Mutating a nanobody against the UPF0235 protein CMN79_00160

The surface this nanobody covers on the bacterial UPF0235 protein CMN79_00160 consists of a β-strand, the helix beside it and nearby loops. It mixes hydrophobic side chains with charged ones.

Target sequence: MRGKSVYRGRAFAVRSQLLIVKISVLVKPRSQKSEVISYENDILTVKVAAIPHKQQSNKKLIRVLSDFFDVPKSRISIVGRKSRIKIVSLQTDAENIALGLKKLL

Starting nanobody: QVQLQESGGGLVQAGGSLRLSCAASAALSSFDLVGWYRQAPGKERAAAAAAFGSSLQMAADSVKGRFTISRDNAKNTVYLQMNSLKPEDTAVYYCAAELALDVDYAYWGQGTQVTVSS

This is the structural model for those sequences.
Amino acid sequence: MRGKSVYRGRAFAVRSQLLIVKISVLVKPRSQKSEVISYENDILTVKVAAIPHKQQSNKKLIRVLSDFFDVPKSRISIVGRKSRIKIVSLQTDAENIALGLKKLL
Amino acid sequence: QVQLQESGGGLVQAGGSLRLSCAASAALSSFDLVGWYRQAPGKERAAAAAAFGSSLQMAADSVKGRFTISRDNAKNTVYLQMNSLKPEDTAVYYCAAELALDVDYAYWGQGTQVTVSS
């Protein structure tokens, strides 16, 4: 039995269970448009246009990640911080994560 | 072209642990995304856990903190460590792997039965 021709199937077409992923994100300021830059050593580097207020900076980060991974903002949250690294939780299917990260590799 | 073979299923009491293994016939480093799916009686197959690259792990909320996916590229094997098992975890568990260039195309194992008794 080869298993070669199997779809992502009925599980993906019917209320598939979303996965939760936590990604370590290094946020760097920039003067221009915000964007996702690289994924190296399990750290996602994102440049965010400089914003003087922490809450506005976090909202911008979530918007950038939402656009990058094609995940609704309501399924993205900042759940922790370790030094300059933010821990971001995304609830989405594994393919959205894989497709996003493949753009950087 | 690629074959996946699961092992490690069986009968276990609630609160117990099992480790599932999935041996691949080709280099696992060729696959960006590997995962474990499960199908409980009368239900649709659903994702339980997945891994991207060497270390990024994802899990369904229902198994978060209890299931850990890992891969050992030297042994071409994907593992699912299942702890604190509940009767609700009873299902056939399938290993799957996806090539980066063909996201609609996945290789699947034949499945291994996990039964958790109360």

Residues are numbered sequentially along each chain, without an antibody numbering scheme. All structures and binding effects here are computed, and none is measured. Each trial mutates the parent, meaning the best design so far.

At the start, the binder's CDR2 runs along the target's strand around Ile20 and reaches the helix between Ala94 and Lys102. CDR1 also meets that helix, while CDR3 touches the target's Lys4 and Arg8.

Trial 1. Q: Does L33N with Y105F strengthen binding to the target? A: No, predicted binding gets far weaker, and the variant has no reliable pose. In the parent, CDR1 Leu33 rests against the target's Ala94, while CDR3 Tyr105 makes no lasting contact. A polar asparagine may suit that nonpolar spot poorly, but its effect cannot be separated from the loss of the tyrosine hydroxyl.

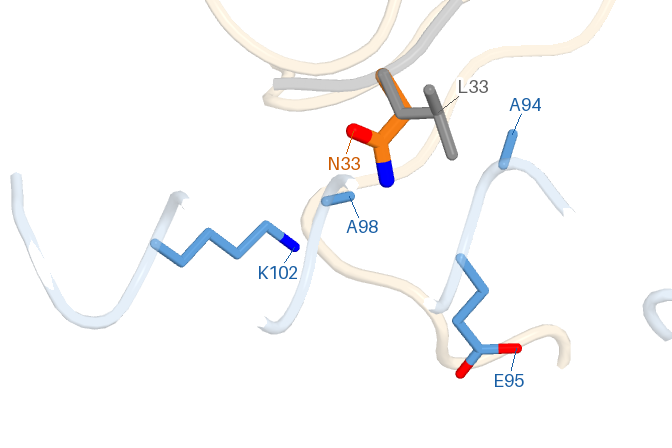
L33N overlaid on the parent's pose near target Ala94, Glu95 and Ala98, with the old side chain gray, the new one orange and target residues blue. Throughout, dashed lines are the polar contacts of just the one model drawn; the text counts only contacts that most of the models share.

Trial 2. Q: What verdict would you give L33I with F52Y? A: Unfavourable; predicted binding drops sharply, with no dependable pose. The binder's Phe52, in CDR2, lies against target Ala98, Leu101, Lys102 and Leu105. Tyrosine may push a hydroxyl into this largely hydrophobic patch, or the β-branched Ile33 may fit target Ala94 less well than leucine does.

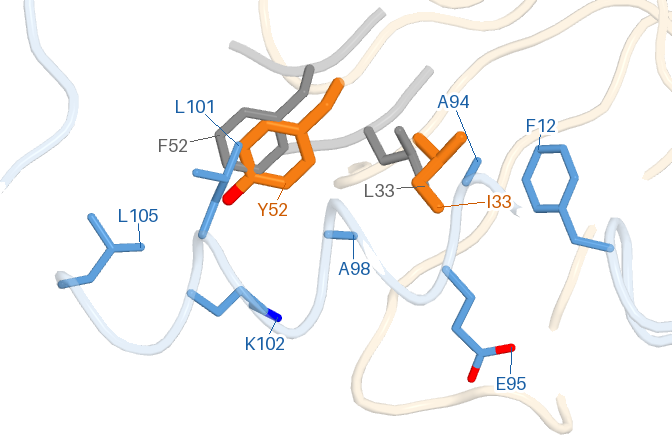
F52Y and L33I with target Ala94, Ala98, Leu101, Lys102 and Leu105.

Trial 3. Q: Can you tell me if D32W with Y105E compromises binding? A: Yes, binding is predicted to be weaker. CDR1 Asp32 forms a salt bridge with target Lys102, which Trp32 gives up to lie against Ala98. The pose shifts: binder Glu105 meets target Arg8, the framework gains contacts with Val14 and Gln17, and binder Phe52 trades target Leu105 for Ile97. These gains apparently fail to repay the losses.

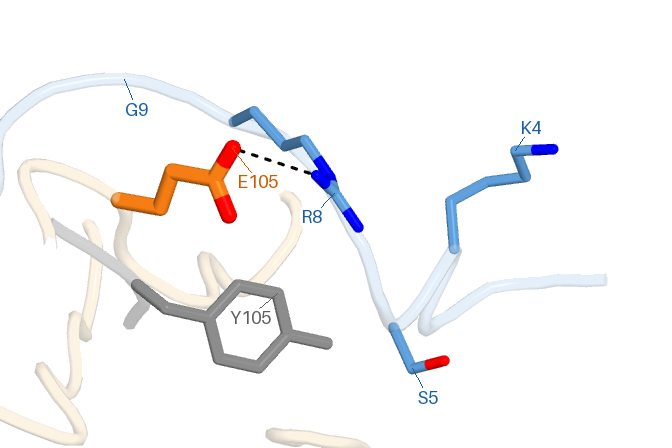
Y105E with target Lys4, Ser5, Arg8 and Gly9.

Trial 4. Q: Would you classify the M58F and V103L variant as affinity-enhancing, affinity-reducing or neutral? A: Affinity-enhancing in the prediction, so both mutations enter the parent. CDR2 Phe58 keeps methionine's partners: target Leu19 and Val21 on the strand, and Ala94 and Ile97 on the helix. A rigid ring plausibly fills this hydrophobic groove better. In CDR3, Val103 only grazes target Glu95 and Lys102, and Leu103 has no stable contact, though it may still contribute.

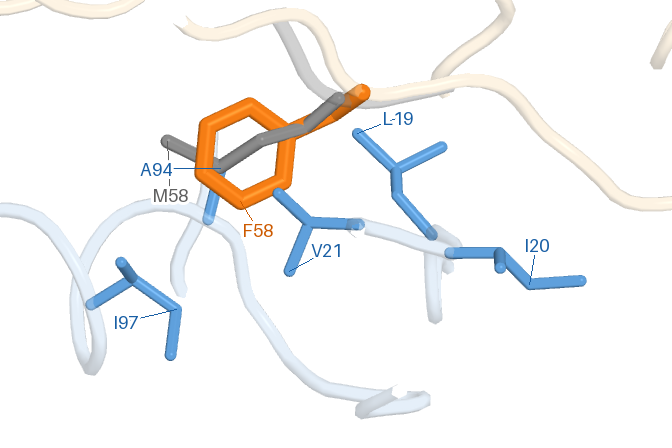
M58F with target Leu19, Val21, Ala94 and Ile97.

Trial 5. Q: Does V34L with Y105F strengthen binding? A: No, predicted binding is much weaker, and no pose can be trusted. In the parent, CDR1 Val34 just brushes target Phe12, and CDR3 Tyr105 just brushes Tyr7. Such light contacts do not explain the loss, although a larger Leu34 might disturb the nanobody's own packing.

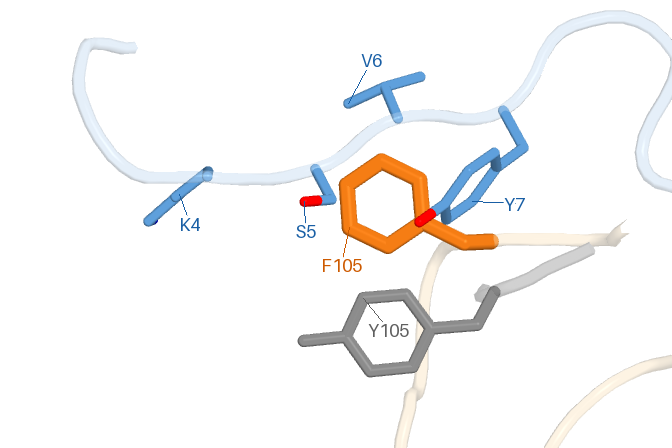
Y105F overlaid on the parent's pose near target Lys4, Ser5, Val6 and Tyr7.

Trial 6. Q: What is your verdict on E98G with A100P? A: Unfavourable; predicted binding falls a long way, and the pose becomes uncertain. Binder Glu98 sits close to the like-charged target Glu95, while binder Ala100 has no regular partner. Removing the charge should ease repulsion, but a flexible glycine and a rigid proline may together distort CDR3.

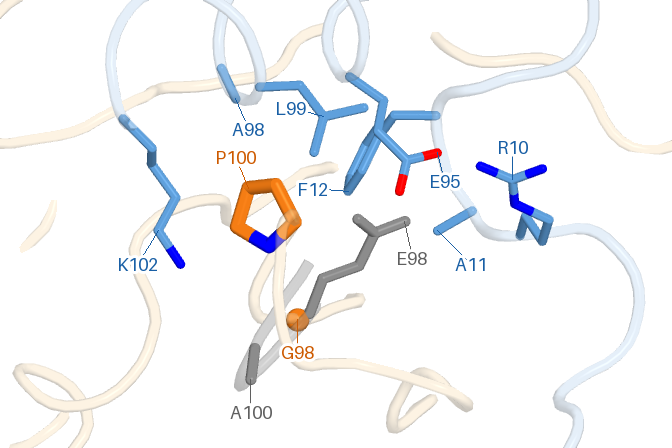
E98G and A100P overlaid on the parent's pose near target Glu95, Ala98, Leu99 and Lys102.

Trial 7. Q: Is binding compromised by A59T with Y105I? A: No, predicted binding is intact and about the same, so the parent stays. CDR2 Thr59 keeps the backbone-to-backbone hydrogen bond that Ala59 makes with target Ile20, a bond that needs no particular side chain. Binder Ile105 skims target Val6 where tyrosine skims Tyr7, exchanging one marginal contact for another.

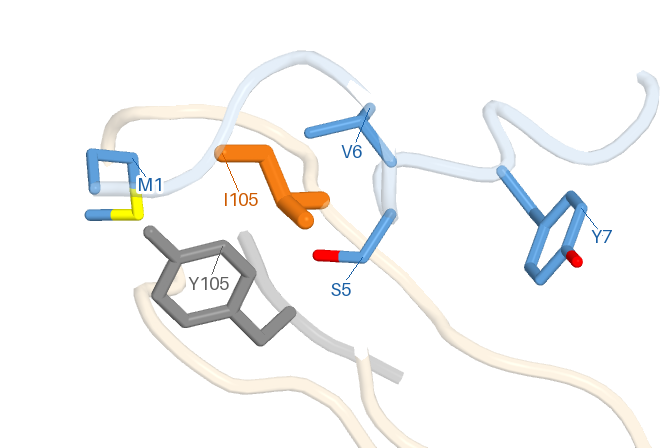
Y105I with target Ser5, Val6 and Tyr7.

Trial 8. Q: How would you classify the effect of E98Q with L101R on affinity? A: Affinity-enhancing, as modelled, and both mutations are carried forward. Binder Gln98 hydrogen-bonds to target Glu95, replacing a like-charge pairing with an amide of similar size. That is the likeliest source of the gain, but the pose also shifts and neither mutation is tested alone. Binder Leu101 lies against target Ala98, Leu99 and Lys102, whereas Arg101 finds no lasting partner.

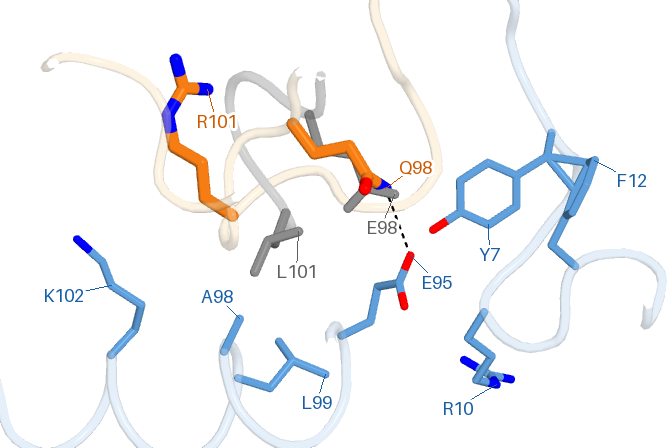
E98Q and L101R with target Glu95, Ala98, Leu99 and Lys102.

Trial 9. Q: Does A100R with D104T strengthen binding? A: No, computed binding gets weaker. Binder Ala100 now rests against target Lys102, and Arg100 makes a backbone hydrogen bond there instead. Binder position 104 has no stable contact before or after. The pose moves, taking binder Leu33 off target Glu95 and Ala98, and binder Leu103 from Glu95 to Lys102. A long, positive side chain beside the lysine may unsettle this packing.

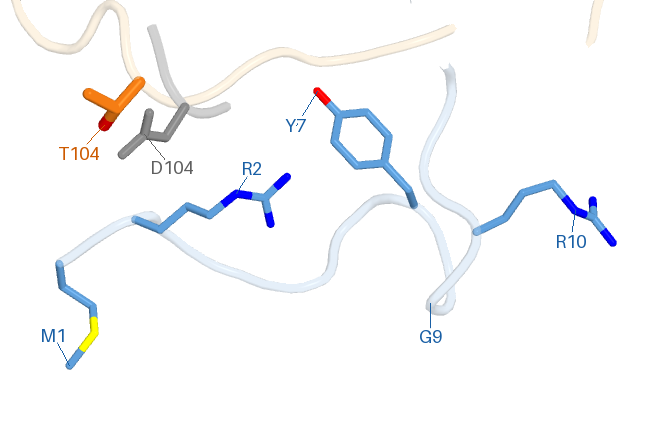
D104T with target Tyr7, Gly9 and Arg10.

Trial 10. Q: What verdict does L56M with Y107H deserve? A: Unfavourable; predicted binding goes far down, without a credible pose. CDR2 Leu56 sits against target Val21, and the more flexible methionine may cover it less snugly. CDR3 Tyr107 has no consistent target contact in this parent, so any cost of histidine there is unexplained by contacts.

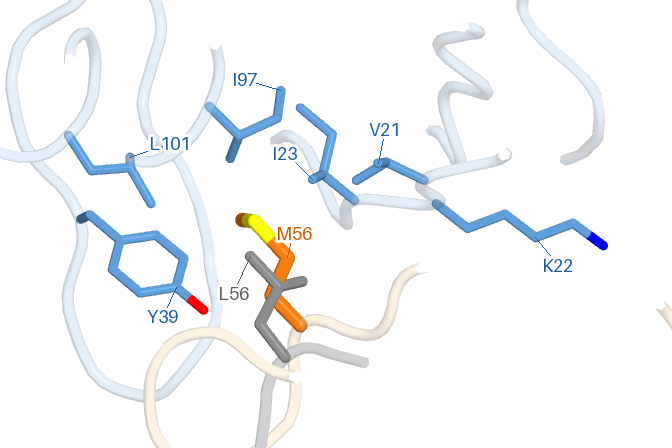
L56M with target Val21, Lys22, Ile23 and Tyr39.

Trial 11. Q: Can you tell me if L56P with Y105F compromises binding? A: Yes, severely in the prediction, which yields no reliable pose. Proline removes the leucine that covers target Val21 and could bend CDR2 away from the strand. Binder Tyr105 has no steady partner, yet Y105F also appears in the large losses of trials 1 and 5, so Pro56 cannot take all the blame with certainty.

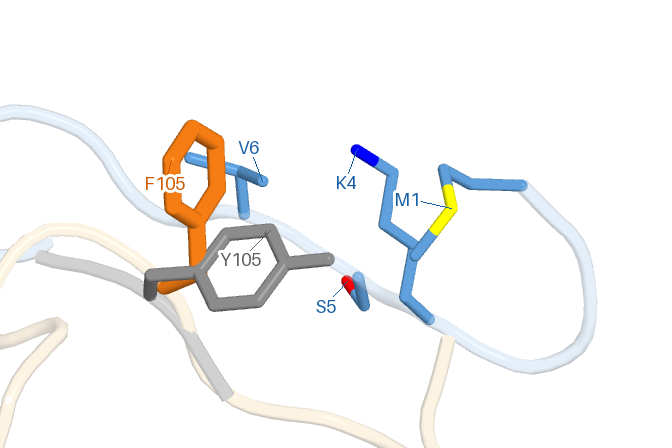
Y105F overlaid on the parent's pose near target Lys4, Ser5 and Val6.

Trial 12. Q: Is the A59E and A106L variant affinity-enhancing, affinity-reducing or neutral? A: Strongly affinity-reducing by prediction, with an unresolved pose. Binder Ala59 pairs its backbone with target Ile20. Threonine is tolerated there, but a longer, charged glutamate may disturb the pairing. CDR3 Ala106 does not consistently touch the target, so leucine might instead act through the loop's shape.

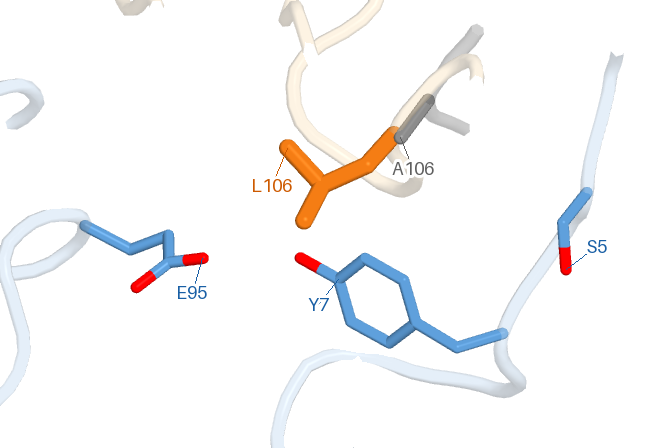
A106L overlaid on the parent's pose near target Ser5, Tyr7 and Glu95.

Trial 13. Q: Does L103I with Y107D strengthen binding? A: No, binding is expected to be far weaker, and the pose is undetermined. In this parent, binder Leu103 lies against target Glu95 and Leu99, and isoleucine branches differently and may fit less well. Tyr107 has no regular target contact, but exchanging its ring for a charge could destabilize CDR3.

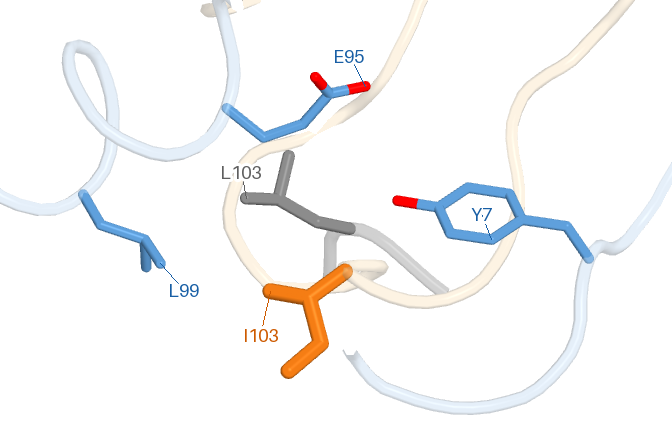
L103I overlaid on the parent's pose near target Tyr7, Glu95 and Leu99.

Trial 14. Q: What verdict would you give A100L with A106L? A: Unfavourable; modelled binding drops steeply, and no convincing pose emerges. Binder Ala100 touches target Lys102, and the results with leucine and arginine suggest little spare room there. However, A106L, at a position without a steady contact, is shared with trial 12 and could contribute to both losses.

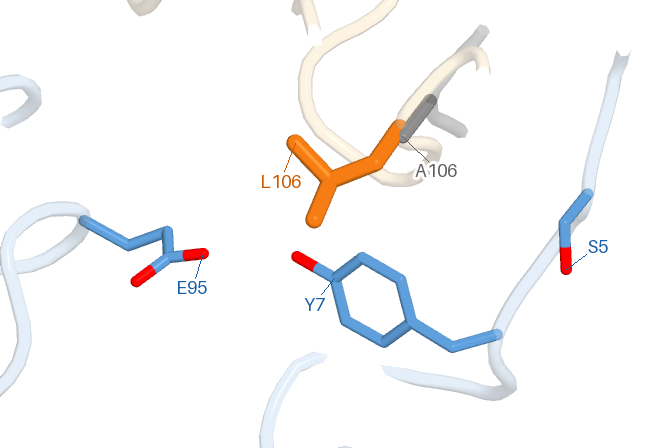
A106L overlaid on the parent's pose near target Ser5, Tyr7 and Glu95.

Trial 15. Q: Does L103Y with Y105L compromise binding? A: Yes, predicted binding is weaker. Binder Tyr103 keeps leucine's contact with target Leu99 but loses Glu95, while position 105 still has no lasting partner. The pose shifts, binder Gln98 loses its hydrogen bond to Glu95, and binder Phe52 and Ala100 leave target Lys102. The larger ring may be levering the binder along the helix.

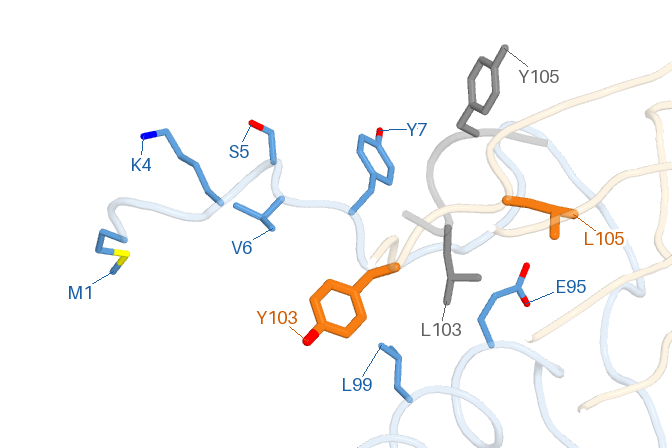
L103Y and Y105L with target Val6, Tyr7, Glu95 and Leu99.

Trial 16. Q: How would you classify the D32S and F58V variant? A: Predicted to be strongly affinity-reducing, with no trustworthy pose. Binder Ser32 cannot form the salt bridge with target Lys102. Binder Val58 is probably too short to span the groove from target Leu19 and Val21 to Ala94 and Ile97, as methionine and phenylalanine do. Either change could account for the loss.

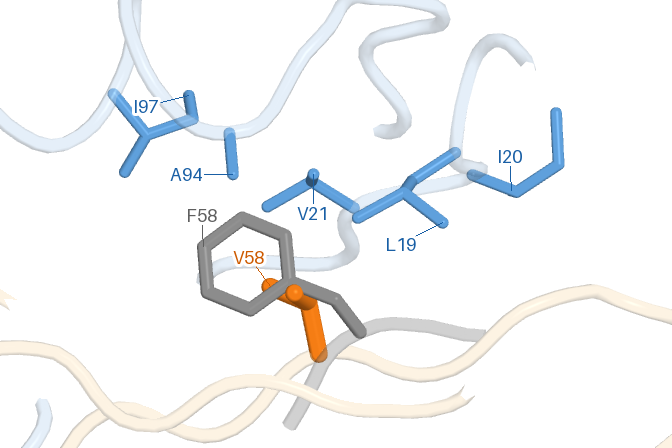
F58V with target Leu19, Val21, Ala94 and Ile97.

Trial 17. Q: Does L33A with L103Y strengthen binding? A: No, predicted binding is far weaker, and the model settles on no pose. Binder Leu33 covers target Ala94, Glu95 and Ala98, which alanine would struggle to reach, and binder Leu103 adjoins it on Glu95 and Leu99. L103Y fares less badly in trial 15, hinting that shortening residue 33 adds to the damage, though the variants also differ at position 105.

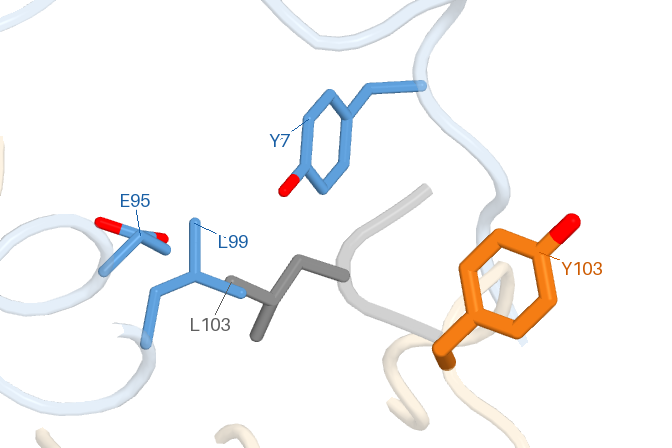
L103Y overlaid on the parent's pose near target Tyr7, Glu95 and Leu99.

The best design is the one from trial 8, carrying M58F, E98Q, L101R and V103L. It is predicted to bind far better than the starting nanobody, with moderate confidence in its interface.

Final nanobody: QVQLQESGGGLVQAGGSLRLSCAASAALSSFDLVGWYRQAPGKERAAAAAAFGSSLQFAADSVKGRFTISRDNAKNTVYLQMNSLKPEDTAVYYCAAQLARDLDYAYWGQGTQVTVSS

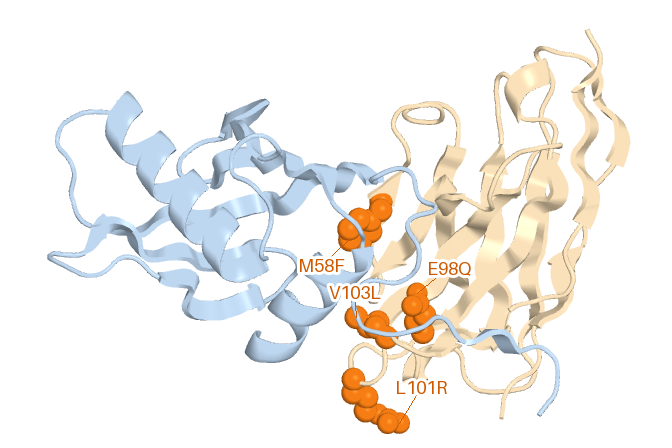
The whole final complex, with the target pale blue, the binder pale orange and side chains that differ from the start as orange spheres.

What does this target want from a binder? Since the mutations come in pairs, each preference is an inference. Along the target's strand, the predictions favor a large hydrophobic side chain at binder position 58, with phenylalanine the best tried, and leucine at 56 over target Val21. Alanine or threonine at 59 preserves the backbone pairing with target Ile20. Binder Ser55 hydrogen-bonds to target Asp42, and framework Ala47 and Asp61 touch Leu19 and Ile20, but these positions are untested.

Along the target's helix, the predictions favor phenylalanine at binder position 52 and leucines at 33 and 103. Target Lys102 is best met by an aspartate at 32 and a small alanine at 100, and target Glu95 by a neutral hydrogen-bonding glutamine at 98.

The predictions argue against placing an acid beside target Glu95, shrinking binder residues 33 or 58, enlarging 100, or putting proline at 56 or 100. Even conservative swaps, and changes at binder positions 105 to 107 that make little target contact, often accompany large predicted losses.